The binder covers a surface formed by the target's helices and the loops around them, including stretches near both ends of the chain. The target is a DUF4158 domain-containing protein from the Bacillus cereus group, and the binder is a three-helix minibinder of 69 residues.

Target sequence: MTSIERTAYPRFKQNLTRKELNEIYTVTYEENQFAHRVARGTIPVFSLLVMLKSFQRLGYFPRPKDIPSVVIHHIRSSLRISNETEPNFRTKSIYRHQKVIREHLQVLPFGKDALHVATNAIYKASQVMDNPADLINVSIEELIKERYELPAFS

Starting binder: DEEEEEERLTSEFFAGLYQEYQESVENGEDEITAMISILARYAAKAKKNGLDELASVFKRMYKVAKKNQ

Predicted starting complex, target first:
């Protein structure tokens, strides 16, 4: 048994089926309208939607290298844009887009308040739990319950 | 702003801790031994960066891990 199976930290599922891609990662009309209100141009809209669909699944914004190519491809197909169009996550506007996505989904940013929620959960659980992996899981579950963005690399 | 940078570092250190722990176990390292090593380093890293609350929680988790060693 690996530690991955014991942690509540969300990750992209390995070996996504076509049905799962269609159900989870198809861009809706409303999501497309949202993206066009926030970003201008094909690449910025595409990039924002990749971030949105990823955040909906993970509760955090993943590093670009951690996003499965099949997910990016499926979103590209959803938008009916050129197969050669690639997302761009190295723009000055990326942090503004992330902020707008969090607000759209009613998720609080991971900051000082989130840290207090996570630390309080860990301290309380540490009185009865003897496995630090379980303490990590408690903190993640409490952050999700309180609607906070999960910690992530930026 | 300094507060925004502290928040970014806090998120990054939590995520780094999760990732290093996962990688250590995937590489066949003992779960408790790996967590003790990682927590000690991240507690020191948090303290060095002035992230006192984060350092405190990592130290608490470290103490829990040491009890199981």
């Amino acid at each position: 048994m690996t530690s991955i199976e014991r942690t509540a930290y969300p990750r992209f599922k390995q070996n996504l089926t076509r049905k799962e891609l269609n159900e989870i990662y198809t861009v809706t009309y409303e999501e497309n309208q949202f993206a066009h209100r926030v970003a201008r141009g094909t690449i910025p809209v595409f990039s924002l939607l990749v971030m949105l669909k990823s955040f909906q699944r993970l509760g955090y914004f993943p590093r670009p290298k951690d996003i499965p190519s099949v997910v990016i491809h499926h979103i590209r197909s959803s938008l009916r844009i050129s197969n050669e169009t690639e997302p761009n996550f190295r723009t000055k506007s990326i942090y503004r887009h992330q902020k707008v996505i969090r607000e759209h989904l009613q998720v609080l940013p991971f900051g000082k308040d989130a840290l207090h929620v996570a630390t309080n959960a860990i301290y309380k659980a540490s009185q009865v739990m003897d496995n630090p992996a379980d303490l990590i899981n408690v903190s993640i579950e409490e952050l999700i319950k309180e609607r906070y963005e999960l910690p992530a690399f930026s | 702003d300094e507060e925004e940078e502290e928040e970014r570092l806090t998120s990054e250190f939590f995520a780094g801790l999760y990732q290093e722990y996962q990688e250590s176990v995937e590489n066949g390292e003992d779960e408790i031994t790996a967590m003790i090593s990682i927590l000690a380093r991240y507690a020191a890293k948090a303290k060095k960066n002035g992230l006192d609350e984060l350092a405190s929680v990592f130290k608490r988790m470290y103490k829990v891990a040491k009890k199981n060693q």

All structures and binding effects here are computed, and none is measured. Each variant adds one mutation to the running best, initially the starting binder, and is compared with it.

Met35Ile is expected to weaken binding. In binder helix 2, methionine reaches the target's Pro132, Ala133 and Ile136, while isoleucine keeps only Pro132. The shorter, branched side chain probably cannot span this hydrophobic patch, and a new contact between binder Tyr21 and Ile136 does not make up for it.

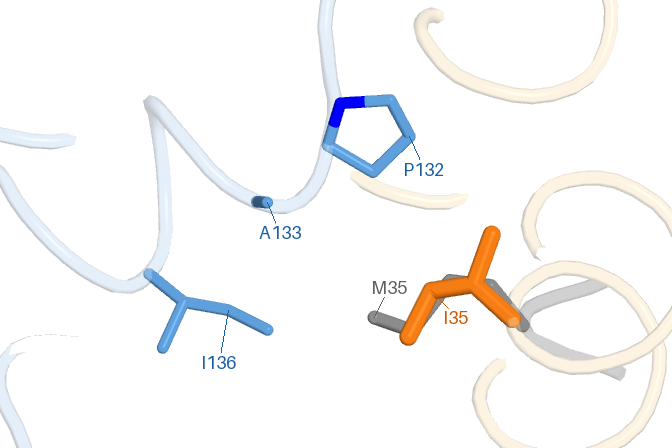
Met35Ile beside target Pro132, Ala133 and Ile136, with the old side chain in gray, the new one in orange and target residues in blue. Each close-up shows one of several predicted models, with close polar atoms joined by dashes; only those that persist from model to model count as bonds in the text.

I'd call Ala15Gln a heavy loser for predicted binding. This helix 1 alanine sits against the target's Ala152 and Phe153. With glutamine, the complex cannot be modelled reliably, so there are no new contacts to read. The spot may be too tight for a longer side chain.

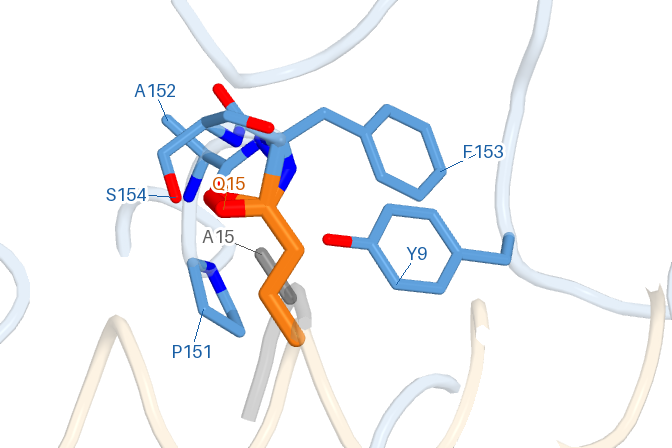
Ala15Gln with target Tyr9 and Pro151 through Ser154.

Predicted effect on affinity, Gln19Phe: beneficial. Glutamine in helix 1 touches only the target's Phe153, while phenylalanine also meets Tyr9, Arg11 and Tyr60. An aromatic ring plausibly suits these aromatic neighbours and the flat end of the arginine. Binder Ala15 loses contact with Phe153, but this variant becomes the running best.

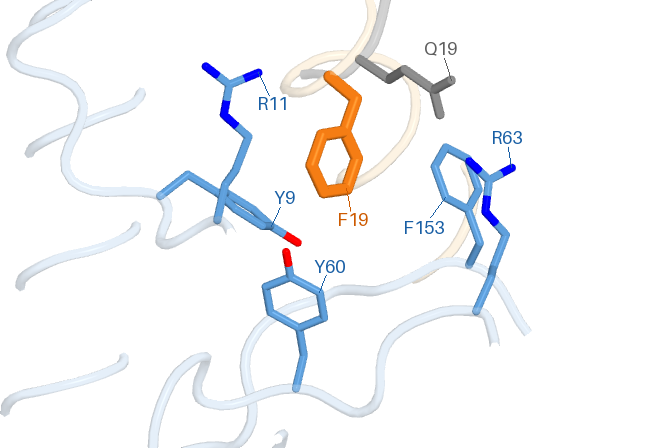
Gln19Phe with target Tyr9, Arg11, Tyr60, Arg63 and Phe153.

Should the binder carry Ser56Tyr, its modelled affinity falls sharply. In the running best, this helix 3 serine just grazes the target's Tyr123. Tyrosine lies against that ring, but binder Arg60 loses its packing with target Ser126. The added bulk may disturb how the helix sits.

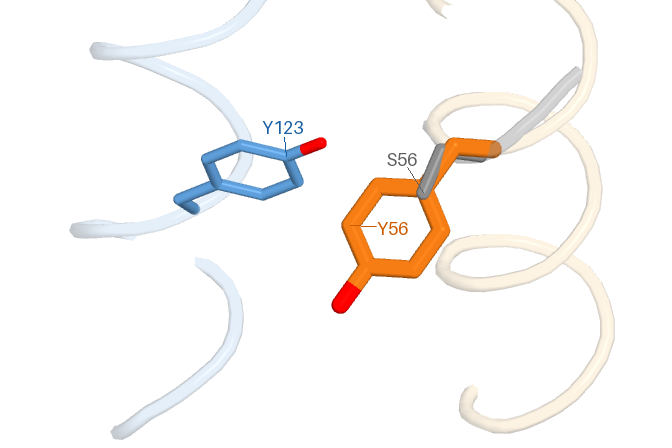
Ser56Tyr with target Tyr123.

In the Tyr18Lys variant, predicted recognition of the target is far poorer. The helix 1 tyrosine nestles among the target's Tyr9, Ile136 and Ile140 and hydrogen-bonds to Ser139. Lysine yields no trustworthy bound structure. Replacing a ring with a flexible, charged chain in such hydrophobic surroundings is the likely problem.

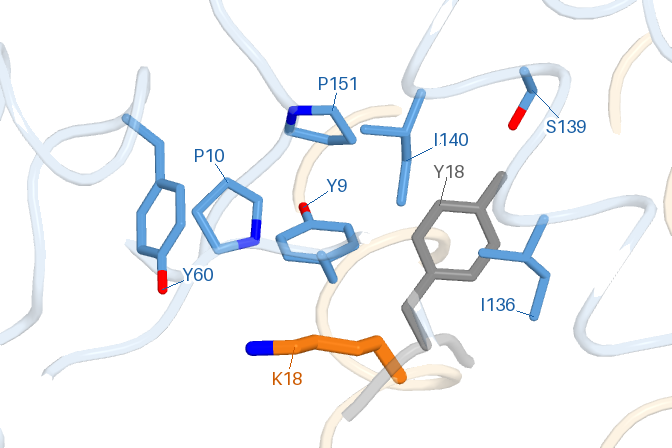
Tyr18Lys with target residues including Tyr9, Ile136, Ser139 and Ile140.

Met61Gln is expected to weaken binding greatly. From helix 3, methionine contacts the target's Ile122, Leu135 and Ile136, of which glutamine retains only Ile122. Binder Glu53 also loses packing with target Leu115 and Thr119, and binder Arg60 loses its hydrogen bond to Ser126. The two side chains are similar in length, so the polar amide seems to be what this oily patch rejects.

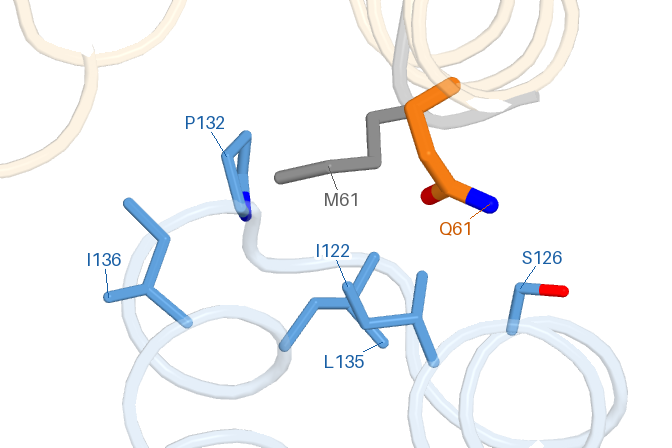
Met61Gln with target Ile122, Ser126, Pro132, Leu135 and Ile136.

I'd call Glu12Ala a loser for computed binding. The helix 1 glutamate only skims the target's Ala152, Phe153 and Ser154, and alanine still skims the first two. Farther away, binder Val25 loses contact with target Ile4. These small changes do not clearly explain the result.

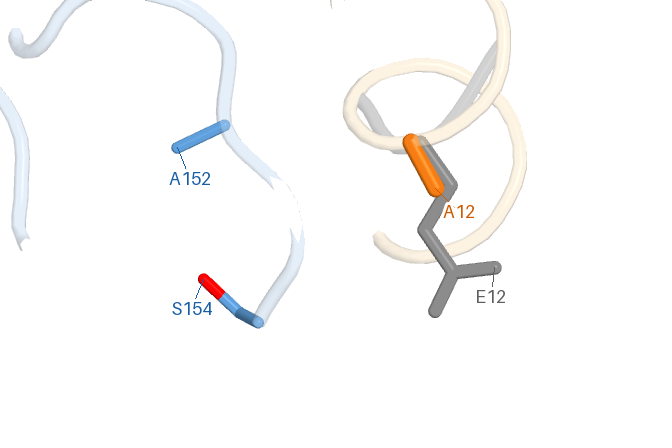
Glu12Ala with target Ala152 and Ser154.

Predicted effect on affinity, Gln22Asp: beneficial. In the running best, this helix 1 glutamine rests on the target's Ile4 and Thr7. Aspartate contacts Arg6, Thr7 and Arg11, hydrogen-bonds to both the backbone and side chain of Thr7, and forms a salt bridge with Arg11, which binder Glu26 gives up. Binder Tyr21 gains contact with Arg6, and binder Ala15 regains Phe153. A short acidic side chain appears well matched to this basic loop. The variant becomes the running best, carrying both Phe19 and Asp22.

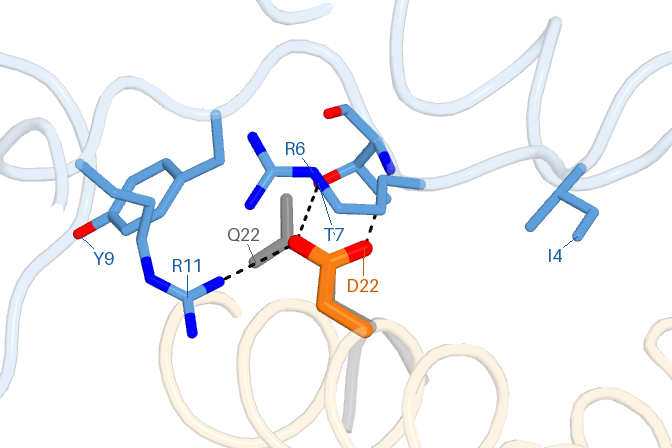
Gln22Asp with target Ile4, Arg6, Thr7, Tyr9 and Arg11.

Should the binder carry Ala15Gly, its affinity is predicted to fall. Alanine's packing with the target's Ala152 and Phe153 gives way to faint contact with those residues, Tyr9 and Pro151. Binder Thr10, Ser11 and Leu17 also lose contacts. The methyl group probably fills useful space, and glycine tends to destabilize helices.

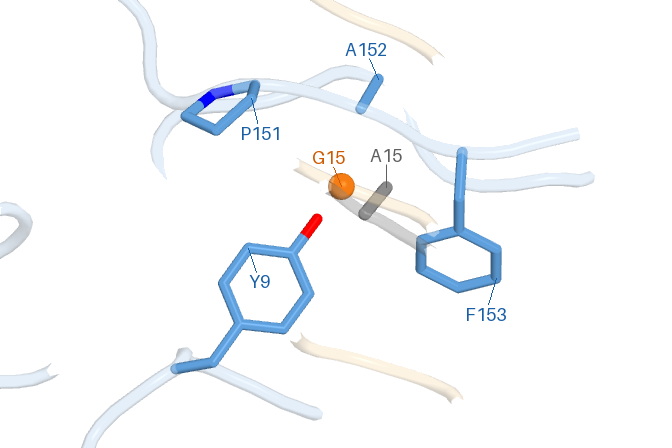
Ala15Gly with target Tyr9, Pro151, Ala152 and Phe153.

In the Arg60Lys variant, modelled recognition of the target is essentially intact. Both side chains extend from helix 3 along the target's Tyr123 and Ser126, though only arginine hydrogen-bonds to Ser126. That bond appears dispensable when a long, basic side chain keeps the packing. The running best retains arginine.

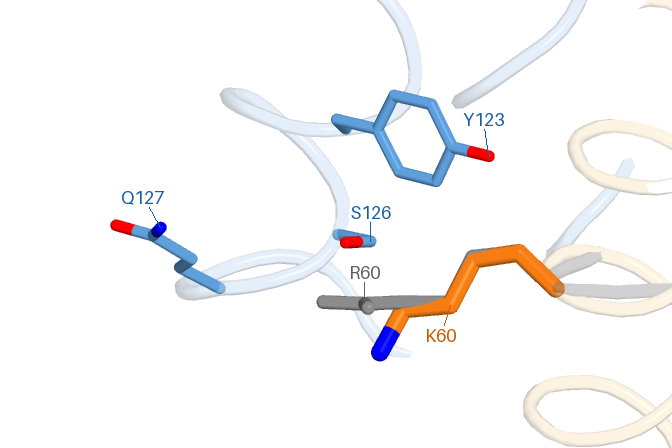
Arg60Lys with target Tyr123, Ser126 and Gln127.

Leu17Met is expected to weaken binding. Either residue reaches the target's Ile136 from helix 1. Elsewhere, binder Tyr18 gains a hydrogen bond to target Ser139, and binder Tyr21 loses Arg6. The contacts give no clear cause, though methionine's greater flexibility could be a cost.

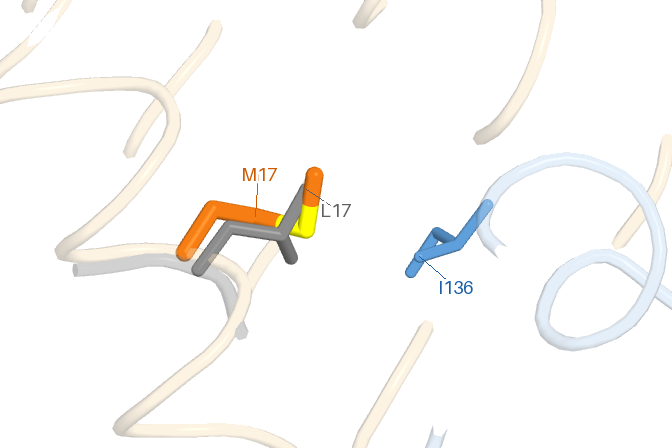
Leu17Met with target Ile136.

I'd call Gly16Ser a loser for predicted binding. Glycine and serine alike make only glancing contact with the target's Phe153 from helix 1, and binder Tyr21 again loses target Arg6. The hydroxyl finds no partner on the target, but the contacts leave the drop largely unexplained.

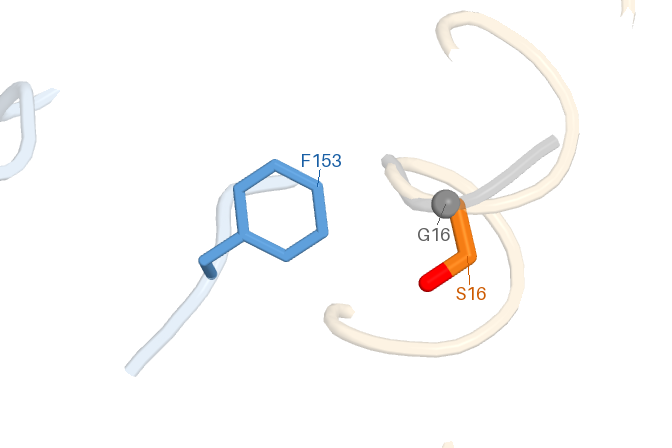
Gly16Ser with target Phe153.

Computed effect on affinity, Val64Arg: strongly detrimental. The helix 3 valine sits against the target's Asp130 and Leu135. Arginine forms a salt bridge with Asp130 and a hydrogen bond to the Ser126 backbone, but leaves Leu135, and binder Asn68 loses its bond to the Asp130 backbone. The new polar interactions apparently do not repay the loss of a compact hydrophobic fit.

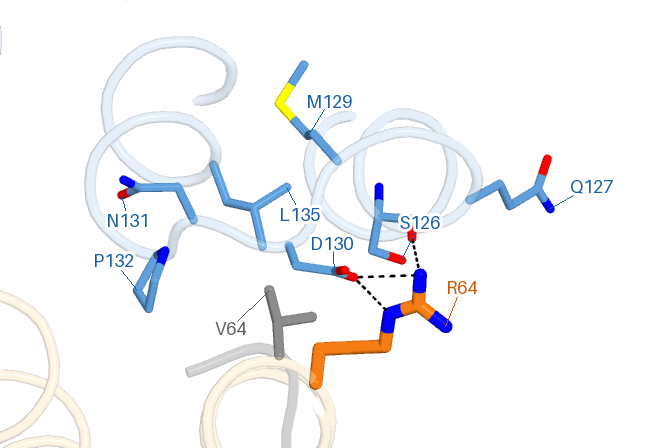
Val64Arg with target residues including Ser126, Asp130 and Leu135.

Should the binder carry Glu7Trp, its affinity is expected to fall. Early in helix 1, glutamate touches the target's Gly111 and hydrogen-bonds to the Lys112 backbone. Tryptophan spreads over Gly111, Lys112 and Leu115 without that bond, and binder Met35 loses target Ala133. The polar anchor may be worth more here than a broader contact.

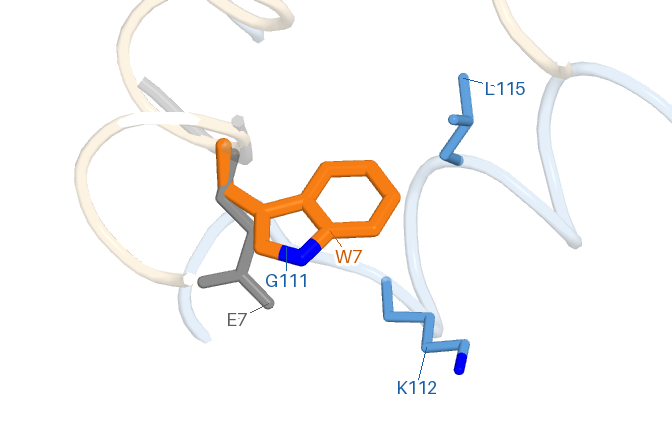
Glu7Trp with target Gly111, Lys112 and Leu115.

In the Glu3Ala variant, predicted recognition of the target is about unchanged. Near the binder's N-terminus, glutamate only brushes the target's Lys112, and alanine makes no lasting contact. The position seems peripheral despite the nearby opposite charge. The running best keeps glutamate.

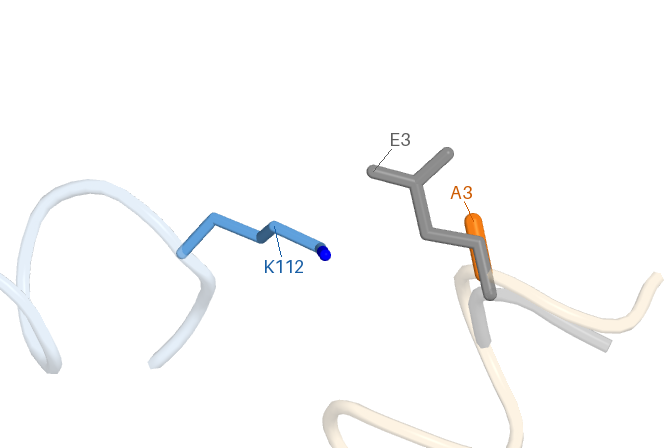
Glu3Ala with target Lys112.

Ala15Arg is expected to weaken binding greatly. Arginine keeps alanine's contacts with the target's Ala152 and Phe153, adds Pro151 and Tyr9, and hydrogen-bonds to Tyr9. However, binder Phe19 loses both Tyr9 and Arg11, suggesting that arginine crowds it. With glutamine and glycine also faring worse, this position seems sized for a methyl group.

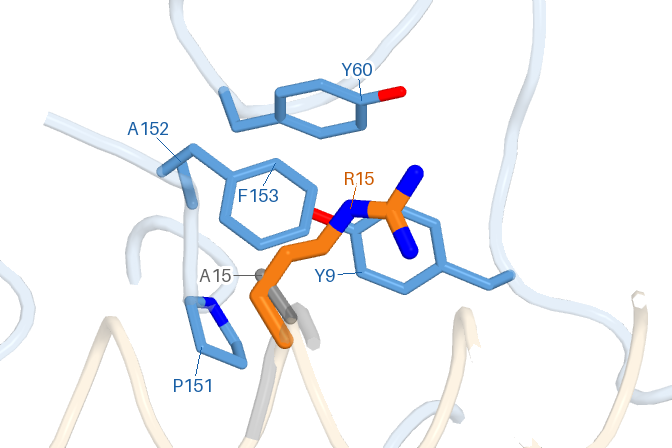
Ala15Arg with target Tyr9, Tyr60, Pro151, Ala152 and Phe153.

I'd call Asn68Leu a heavy loser for modelled binding. At the end of helix 3, asparagine touches the target's Asp130 and hydrogen-bonds to its backbone. Leucine keeps the contact without the bond, while binder Glu53 loses a hydrogen bond to target Thr119 and binder Tyr21 loses Arg6. A hydrophobic side chain may be poorly suited to this polar edge.

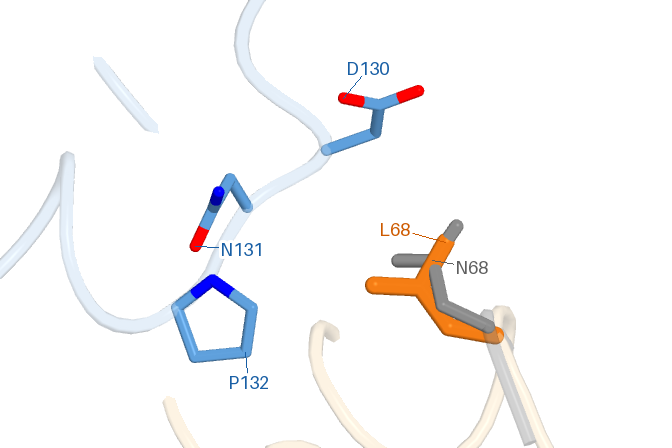
Asn68Leu with target Asp130, Asn131 and Pro132.

Effect on affinity, Asn68Arg: essentially none expected. Arginine also lacks asparagine's backbone hydrogen bond, but lies against the target's Asp130 and Asn131. Binder Tyr21 loses target Arg6, and binder Glu31 loses a bond to the Glu5 backbone. The missing bond at position 68 is therefore unlikely to explain leucine's result alone, and polar character may matter more. The running best keeps asparagine.

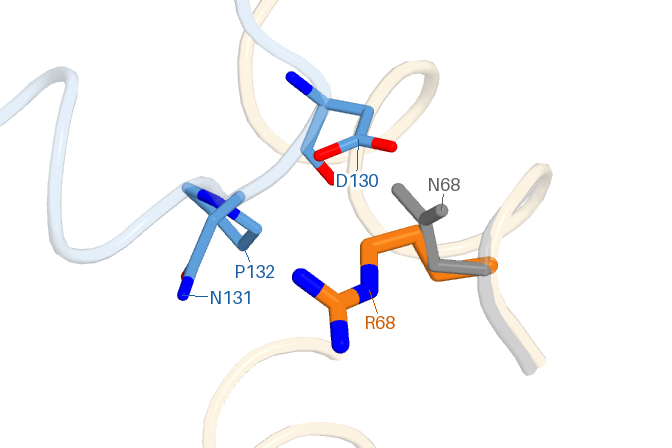
Asn68Arg with target Asp130, Asn131 and Pro132.

The best design overall carries Gln19Phe and Gln22Asp. It is predicted to bind far better than the starting binder, and its interface is modelled with confidence.

Final binder: DEEEEEERLTSEFFAGLYFEYDESVENGEDEITAMISILARYAAKAKKNGLDELASVFKRMYKVAKKNQ

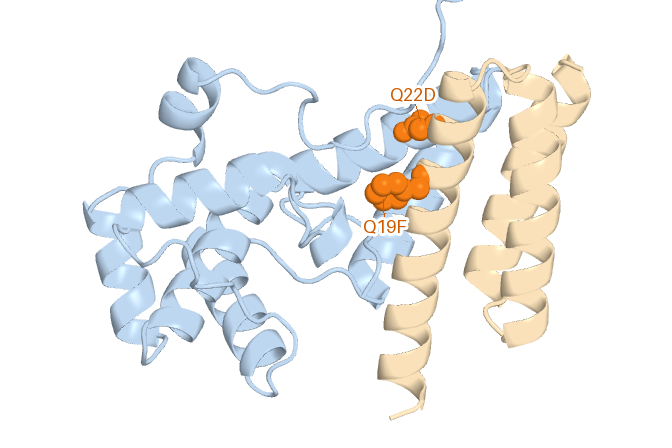
The final complex, with the target in pale blue, the binder in pale orange and the side chains that differ from the start as orange spheres.

For this target, the predictions favor a hydrophobic centre: binder Tyr18 among the target's Tyr9, Ile136 and Ile140, Leu17 against Ile136, Met35 across Pro132, Ala133 and Ile136, Met61 against Ile122 and Ile136, and a compact Val64 beside Leu135. Along helix 1, they favor alanine at binder position 15, an aromatic ring at 19 facing target Tyr9, Arg11 and Phe153, and a short acid at 22 engaging Thr7 and Arg11.

Around the edges, they favor keeping binder Glu7, Glu12, Gly16 and a small Ser56, although the reasons at 12 and 16 are unclear. Binder position 60 accepts arginine or lysine, 68 accepts asparagine or arginine, and 3 can do without its charge. The changes to avoid are polar or charged side chains at 18, 61 and 64, a shorter branched one at 35, bulk at 7, 15 or 56, glycine at 15 and leucine at 68. Extra contacts or a new salt bridge do not ensure better predicted binding, especially when neighbouring residues lose their own hold on the target.